User: The target is a DUF3074 domain-containing protein from Candida.

Target sequence: MPSSERDTLLAESKTILKSVTNWKPGKQFKSNVIPETITTSTYSTTNIKDNQFWCARESLIPSTYKQKVIDCLIGTANIGSTHSDHEVNYVEEFDSLKISNVTEYPDGGWSYELHANYKFGTIGISNRMFYESVHIYKFDKSNQTEEDDKDTNCAYIISVPIDGPTGNFVIGKYHSIEKISWSDNKDSDLKWIMATTSDAGGYLPRWLTNMILPGAISNDVPSVLKYIQ

Starting minibinder: SLQSAIFFGHAAYLWSRLYQVAVYEHDEREFAELMGELERLLRRIWGDDDDADETVSRILRAFRESLQREAEEARQ

Here is the predicted structure of the unmutated complex.
């Protein structure tokens, strides 16, 4: 990705994440897969673009699990240990993935292209795929540019749809903005926020989106915690 | 994560198939099978939540009621 497009993607993503404080609060989800109860708050809006339904979640992760969650969500630039390679390990519905065009940047982050096939249950549901680019941005306190992030480390994991193959496929479009932030204080919690909008490749009633998406994104939290323990 | 997009995409697929079955095909066996797949998906999504049983039941009812309404409207 050209450097100017990489900077624009991050700036737009930061703007969306900052706006979450003004979104409509939704259901809170509680997870007990580790000894601590983890509460995930959800938020939603239609005010970002073109009446798209956006949903966000926010969680605090205890310091005991902090480094393992960081390693899982950031991953590496090496095929086999990327963010998406970790997802394969906790997403049961994954059929296969292909990662290509890994690009490393002077900021210490990277990007790659992802072609993911998945299938649902045992009933032989049609071929479904995502064709995405995944973008990792990393900051420590020495190169922070946001006042709200002063004296913290953070990373952004941003997924955007890219053009995929043509054919007899159902192509989902997934736009996700994930941020984790933490201080150098080893006893402090990790803050984990994610915002997304998704297009399932067909018409879908808004009530169904409103009803399903908050639960669907909140399930990430117990899934990751089960995986990294 | 892409997991949430997979769950959302599966729900959308099931809605589309249930709509086709309820409105055009009228196949009660296939409708019941697709509703069973929907319940499995919903329990996958809400299985760790304290209110999972109530939430799953409410969503299943919303699907059923919406699809019944669509089928009745299509016959008129």
């Amino acid at each position: 990705m050209p450097s100017s497009e990489r900077d624009t993607l991050l700036a737009e993503s930061k703007t969306i994440l900052k706006s979450v404080t003004n979104w409509k609060p939704g259901k809170q989800f509680k997870s007990n897969v580790i000894p601590e109860t983890i509460t995930t708050s959800t938020y939603s809006t239609t005010n970002i673009k073109d009446n798209q339904f956006w949903c966000a979640r926010e969680s605090l992760i205890p310091s005991t699990y902090k480094q393992k969650v960081i390693d899982c969500l950031i991953g590496t630039a090496n095929i086999g240990s990327t963010h998406s390679d970790h997802e394969v390990n906790y997403v049961e519905e994954f059929d296969s993935l292909k990662i290509s065009n890994v690009t490393e940047y002077p900021d210490g982050g990277w990007s790659y292209e992802l072609h993911a096939n998945y299938k649902f249950g045992t009933i032989g549901i049609s071929n479904r795929m995502f064709y995405e680019s995944v973008h990792i941005y990393k900051f420590d306190k020495s190169n922070q540019t946001e006042e709200d992030d002063k004296d913290t480390n953070c990373a952004y994991i941003i997924s955007v749809p890219i053009d995929g193959p043509t054919g007899n496929f159902v192509i989902g479009k997934y736009h996700s903005i994930e941020k984790i932030s933490w201080s150098d204080n080893k006893d402090s919690d990790l803050k984990w926020i994610m915002a997304t909008t998704s297009d399932a490749g067909g018409y879908l009633p808004r009530w169904l989106t409103n009803m399903i998406l908050p639960g669907a994104i909140s399930n990430d939290v117990p899934s990751v915690l089960k995986y990294i323990q | 994560s892409l997991q949430s997009a997979i769950f959302f995409g599966h729900a959308a697929y099931l809605w589309s198939r249930l709509y086709q079955v309820a409105v055009y095909e009228h196949d009660e066996r296939e409708f019941a099978e697709l509703m069973g797949e929907l319940e499995r998906l919903l329990r996958r999504i809400w299985g760790d939540d304290d209110d999972a049983d109530e939430t799953v039941s409410r969503i299943l009812r919303a699907f059923r009621e919406s699809l019944q309404r669509e089928a009745e409207e299509a016959r008129q």

All structures and effects on binding here are predictions, not measurements.

What does Phe8Met do in the binder's first helix?

Advisor: Phe8 lies against the target's Ser198, Ala200, Leu204, Thr209 and Leu213. With methionine, predicted affinity rises. Met8 keeps Thr209 and Leu213 and adds the target's Ile212, which binder Leu42 now also touches. A flexible nonpolar chain may fit this largely hydrophobic patch better than a rigid ring. This mutant becomes the parent.

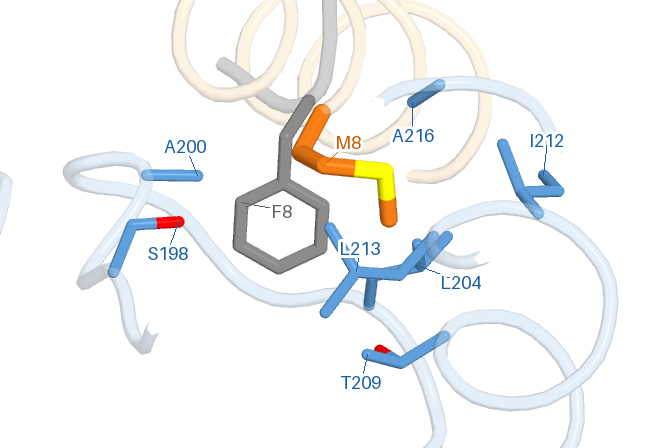
Phe8Met, with the old side chain in gray, the new one in orange and target residues, including Thr209, Ile212 and Leu213, in blue. Only one of the repeated predictions is pictured each time, with dashes for its possible hydrogen bonds; the text goes by what most predictions agree on, which may be fewer bonds.

User: What about Leu2Tyr?

Advisor: Leu2 touches the target's Tyr118, Phe130 and Tyr174, and its backbone hydrogen-bonds to Glu87. The change is predicted to be tolerated. Tyrosine loses Tyr118 but reaches further target residues, including Phe94, Leu114 and Glu132. The wider contact brings no evident benefit, so the parent stays.

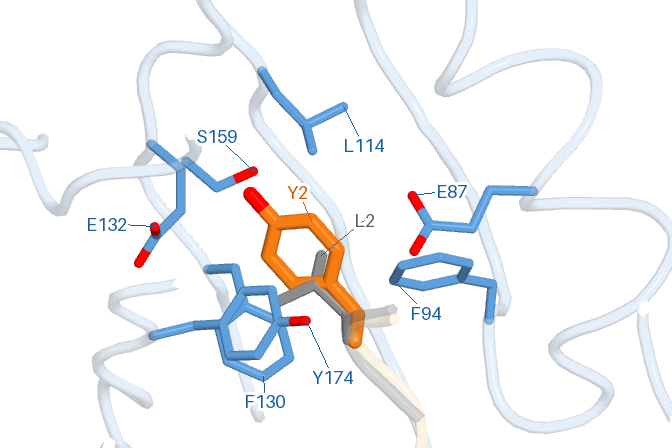
Leu2Tyr among the target's Phe94, Leu114, Phe130 and Tyr174.

User: How does Trp15Tyr fare?

Advisor: Trp15, further along the first helix, rests on the target's Tyr203, Leu204, Pro205 and Leu208. Predicted affinity holds steady. Tyrosine meets the same residues, suggesting that either aromatic side chain can cover this surface. The parent keeps Trp15.

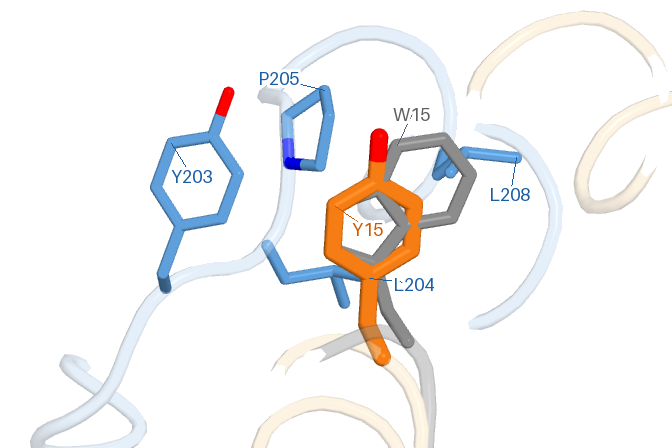
Trp15Tyr beside the target's Tyr203, Leu204, Pro205 and Leu208.

User: And Ile6Trp, in the same helix?

Advisor: Ile6 contacts the target's Glu93, Tyr118 and Phe120. The mutant matches the parent in silico and is not carried forward. Tryptophan keeps those partners, while nearby binder Leu2 gains contacts and Ser1 loses some. The extra bulk seems to be absorbed by small adjustments.

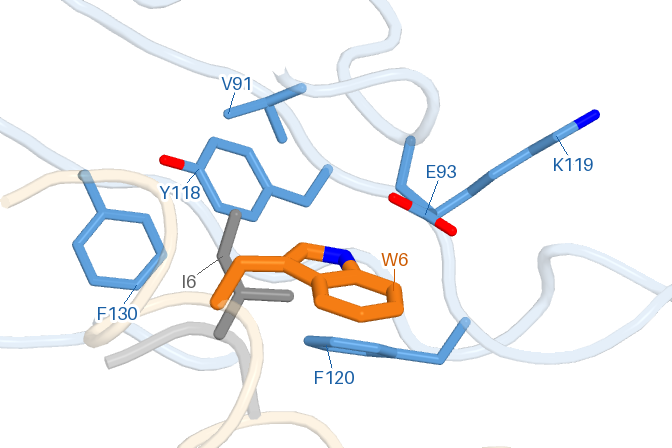
Ile6Trp with the target's Glu93, Tyr118 and Phe120.

User: What happens with Phe63Trp?

Advisor: Phe63, in the third helix, leans on the target's Leu208 and Ile212. Predicted affinity is essentially unchanged. Tryptophan also reaches target Leu204, but binder Ile59 loses touch with Ile212, so gains and losses may cancel. The parent stands.

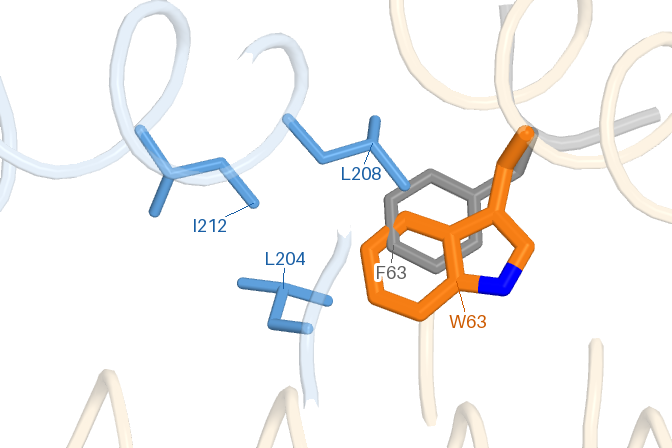
Phe63Trp near the target's Leu204, Leu208 and Ile212.

User: How does Leu2Met compare?

Advisor: Leu2 sits among the target's aromatic Tyr118, Phe130 and Tyr174. This mutant is expected to bind about as well as the parent, which is retained. Methionine trades Tyr118 for target Phe94 and adds a backbone hydrogen bond to Tyr174. The pocket appears to accept several sizeable, mostly nonpolar side chains.

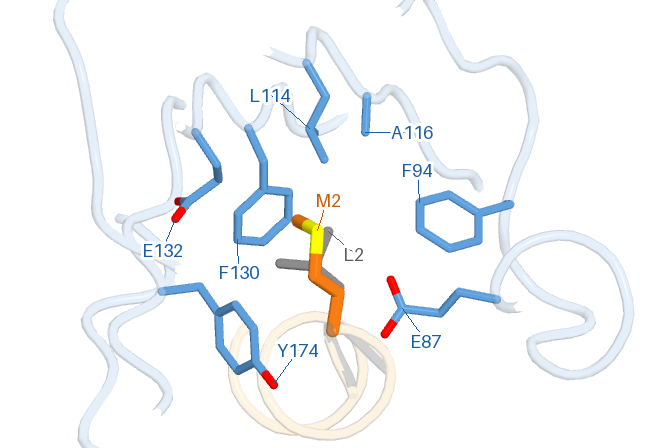
Leu2Met amid the target's Glu87, Phe94, Phe130 and Tyr174.

User: What does Met8His do?

Advisor: Met8 nestles against the target's Thr209, Ile212 and Leu213. Predicted affinity falls with histidine. The ring hydrogen-bonds to target Ser198 and Thr209, but Ile212 loses contact with this position and with binder Trp46 and Ile59. The new bonds probably fail to repay the cost of burying a polar ring and giving up hydrophobic contact. Met8 stays.

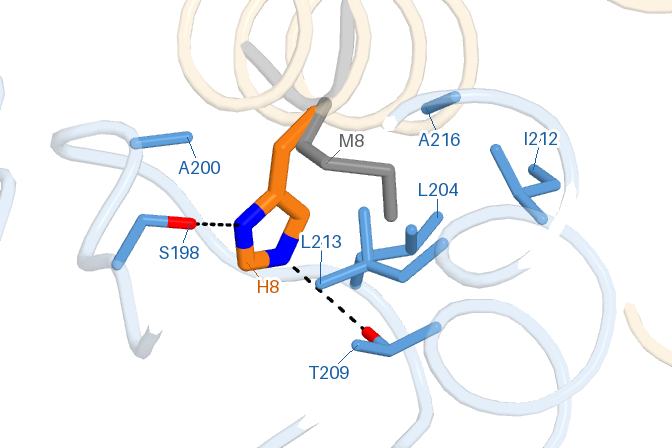
Met8His with the target's Ser198, Thr209, Ile212 and Leu213.

User: What about Gln3Lys?

Advisor: Gln3, early in the first helix, touches the target's Val91 and hydrogen-bonds to Asn219, Asp220 and Ser223. The change is predicted to be neutral. Lysine gives up the Asp220 bond and forms one to the backbone of target Tyr90, plausibly an even exchange. The parent keeps glutamine.

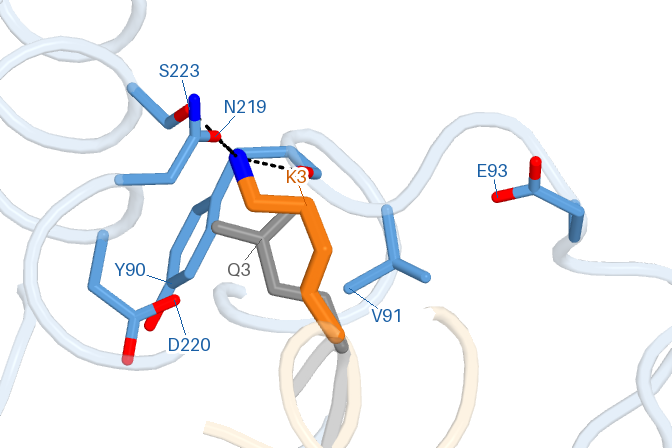
Gln3Lys near the target's Tyr90, Asn219, Asp220 and Ser223.

User: And His10Ser?

Advisor: His10, midway along that helix, meets the target's Phe120. Predicted affinity barely moves, and the parent is unchanged. Serine still touches Phe120, and binder Leu41 now joins it there, so the histidine ring seems dispensable.

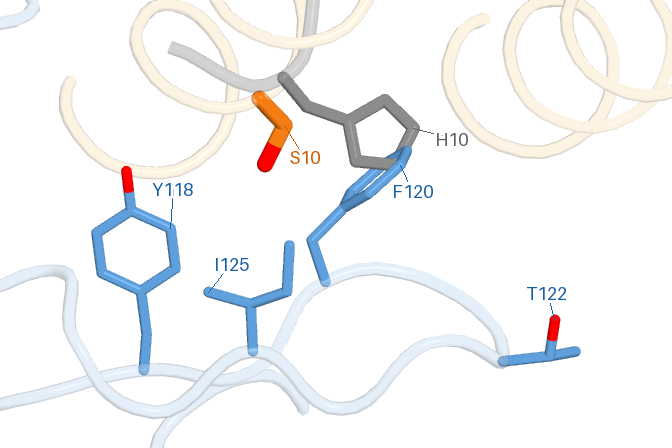
His10Ser beside the target's Tyr118, Phe120 and Ile125.

User: What is the effect of Trp46Phe?

Advisor: Trp46, in the second helix, contacts the target's Phe29, Ile212 and Gly215. The mutant outperforms the parent in silico. Phenylalanine keeps Phe29 and Gly215, while in the adjoining binder loop Asp48 gains target Pro222 and Asp49 gains Phe29. The smaller ring may let that loop settle closer. The new parent carries Phe8Met+Trp46Phe.

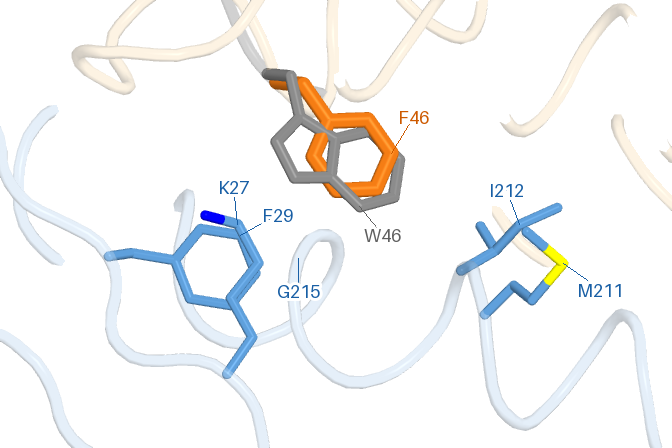
Trp46Phe with the target's Phe29, Ile212 and Gly215.

User: How does Ser1Met fare at the binder's amino terminus?

Advisor: Ser1 touches the target's Glu87 and Tyr90 and hydrogen-bonds to Tyr174 and Asp220. Methionine is predicted to be tolerated, without advantage. It extends to target Trp192 and Val224 but loses the bonds to Asp220, so added nonpolar contact may simply replace polar contact. Ser1 remains.

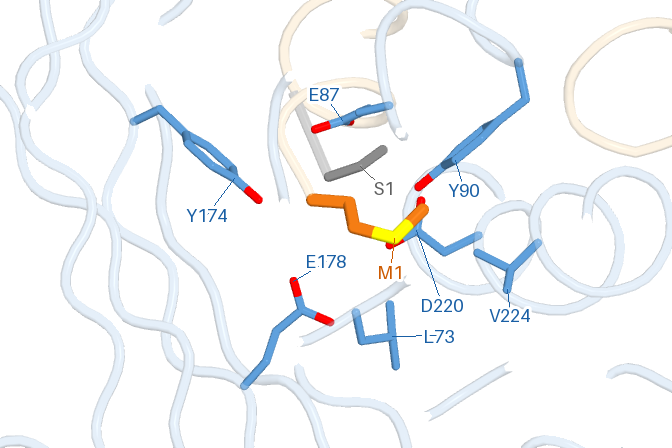
Ser1Met among the target's Glu87, Tyr90, Asp220 and Val224.

User: What happens with Ile45Phe?

Advisor: Ile45, in the second helix, lies over the target's Gly215 and Ala216, with a backbone hydrogen bond to Asn219. The mutant is expected to be a weaker binder. Phenylalanine touches only Asn219, without that bond, and binder Gln3 and Phe7 lose their hold on Asn219 too. The ring is probably too bulky for this close approach between helices. The parent keeps Ile45.

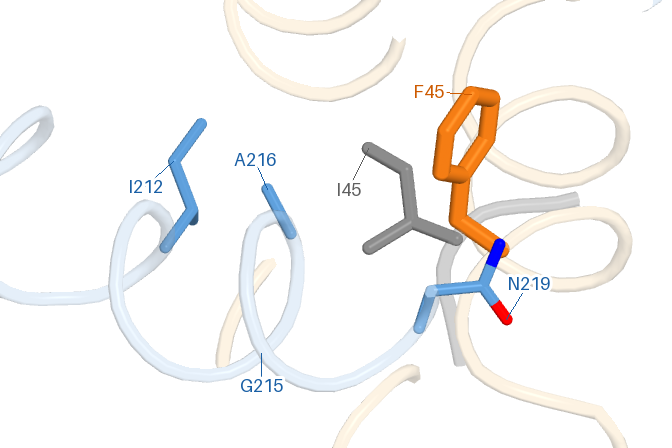
Ile45Phe near the target's Gly215, Ala216 and Asn219.

User: And Arg44Lys, next door?

Advisor: Arg44 forms salt bridges with the target's Glu92 and Glu93 and hydrogen-bonds to Asn219. Predicted affinity stays level. Lysine preserves the salt bridges and the backbone bond to Asn219, suggesting that positive charge matters more than which residue supplies it. Arginine is retained.

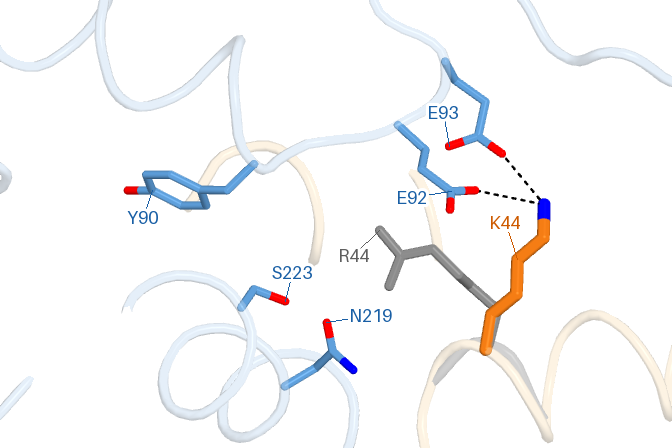
Arg44Lys with the target's Glu92, Glu93 and Asn219.

User: What does Phe63Val do?

Advisor: The parent's Phe63 contacts the target's Leu208 and Ile212. The change is predicted to be advantageous. Valine touches only Leu208, while binder Trp15 gains target Trp207 and binder Arg58 loses target Met211. Less bulk may help neighbouring side chains settle, though the contacts do not clearly explain the gain. The parent is now Phe8Met+Trp46Phe+Phe63Val.

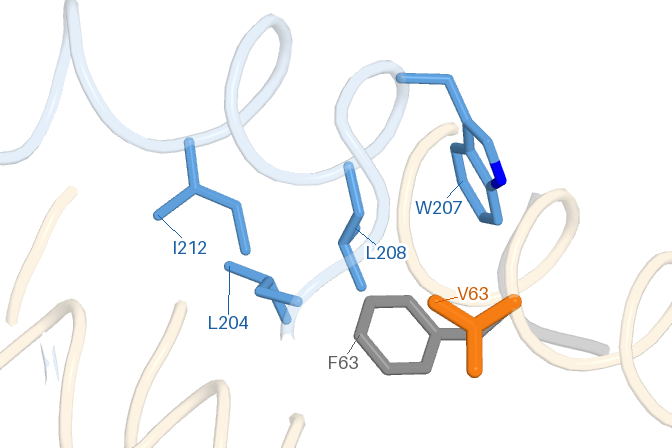
Phe63Val beside the target's Trp207, Leu208 and Ile212.

User: How about Ala11Arg?

Advisor: Ala11, in the first helix, faces the target's Leu204. Predicted affinity falls sharply. Arginine lies against target Leu204 and Ile212, and binder Ser1, Gln3 and Tyr13 all lose some contact. A long, charged side chain in this hydrophobic space is probably costly to bury and may displace the helix. Ala11 stays.

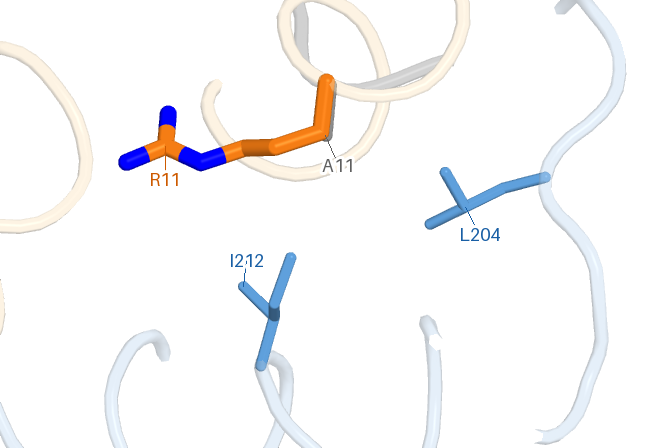
Ala11Arg with the target's Leu204 and Ile212.

User: How does His10Thr compare?

Advisor: In the current parent, His10 touches the target's Phe120 and Ile123. The two designs perform alike in silico, so histidine remains. Threonine keeps Phe120 and reaches target Ile125, while binder Leu14 picks up Ile123. As with serine, neighbours seem to compensate for a smaller residue.

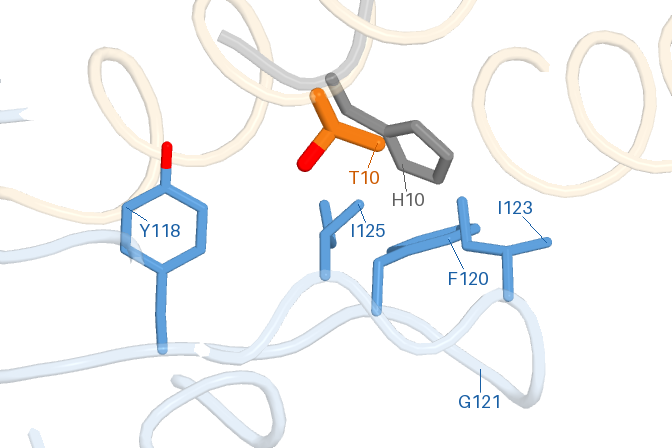
His10Thr near the target's Phe120, Ile123 and Ile125.

User: What about Asp49Met, in the loop after the second helix?

Advisor: Asp49 makes a salt bridge with the target's Lys27, touches Phe29 and hydrogen-bonds to the Lys30 backbone. The change is predicted to be tolerated. Methionine drops the polar links and lies against target Phe29, Ser218 and Pro222, which may offset the loss. The parent stands.

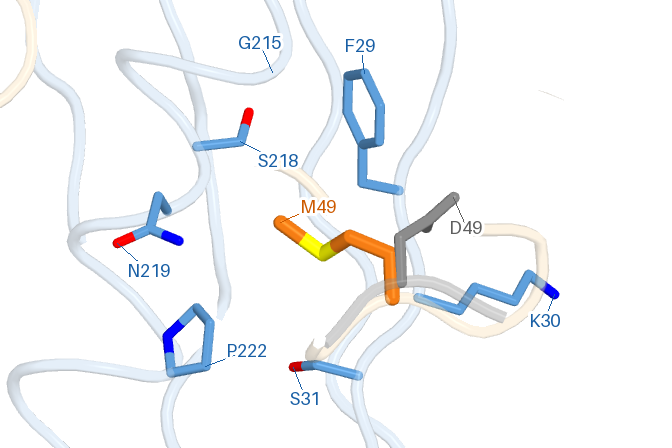
Asp49Met among the target's Phe29, Lys30, Ser218 and Pro222.

User: And Asp49Ala?

Advisor: This replaces the same aspartate, with its links to the target's Lys27, Phe29 and Lys30. Predicted affinity is about the same, and Asp49 is kept. Alanine only grazes Phe29 and Lys30, and binder Asp50 loses contacts as well. With nothing replacing them, these loop interactions appear to contribute little, perhaps because water competes for them.

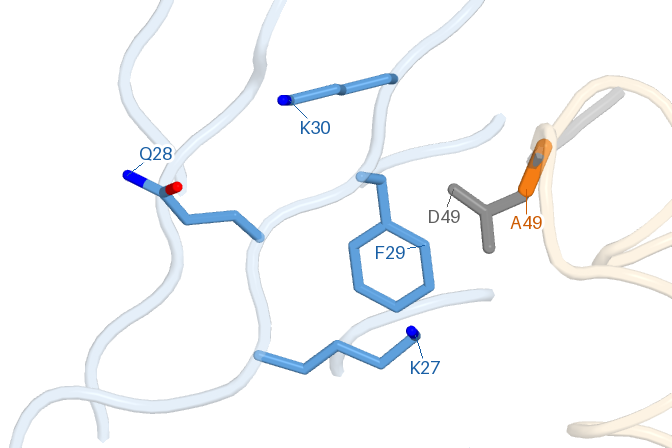
Asp49Ala beside the target's Lys27, Phe29 and Lys30.

User: Which design is best overall, and what does this target want from a binder?

Advisor: The best is Phe8Met+Trp46Phe+Phe63Val, which is expected to be a much stronger binder than the starting design and has a confidently modelled interface.

Final sequence: SLQSAIFMGHAAYLWSRLYQVAVYEHDEREFAELMGELERLLRRIFGDDDDADETVSRILRAVRESLQREAEEARQ

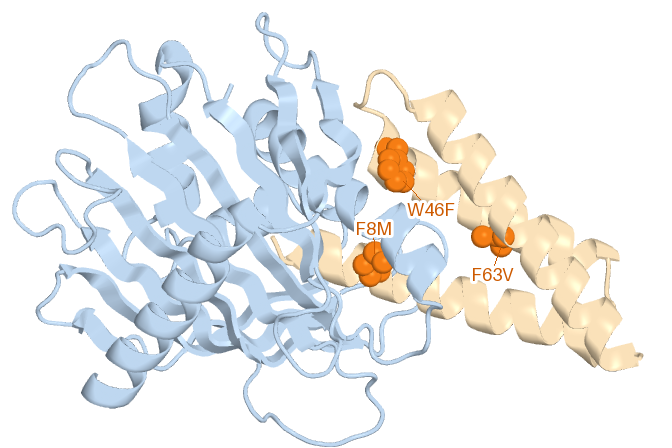
The whole final complex, with the target in pale blue, the binder in pale orange and the side chains that differ from the start as orange spheres.

The predictions favor a first helix that lays nonpolar side chains along the target: Leu2 and Ile6 by the aromatic cluster around target Phe130, Met8 against target Ile212 and Leu213, and an aromatic residue at position 15 over target Pro205 and Leu208. Binder position 8 does better with flexible methionine than with either ring tried, and position 11 far better with small alanine than with arginine.

On the other helices, they favor a positive charge at position 44 facing target Glu92 and Glu93, and moderately sized hydrophobic residues: isoleucine at 45 over target Gly215 and Ala216, phenylalanine at 46 by target Phe29, and valine at 63 against target Leu208. Binder positions 1, 2, 3, 6, 10 and 49 accept the alternatives tried with little predicted effect.

The models argue against a polar ring at position 8, a long charged chain at 11 and an aromatic ring at 45. Enlarging a side chain never plainly raises predicted affinity in this series, whereas each favorable change replaces a large aromatic residue with a smaller nonpolar one.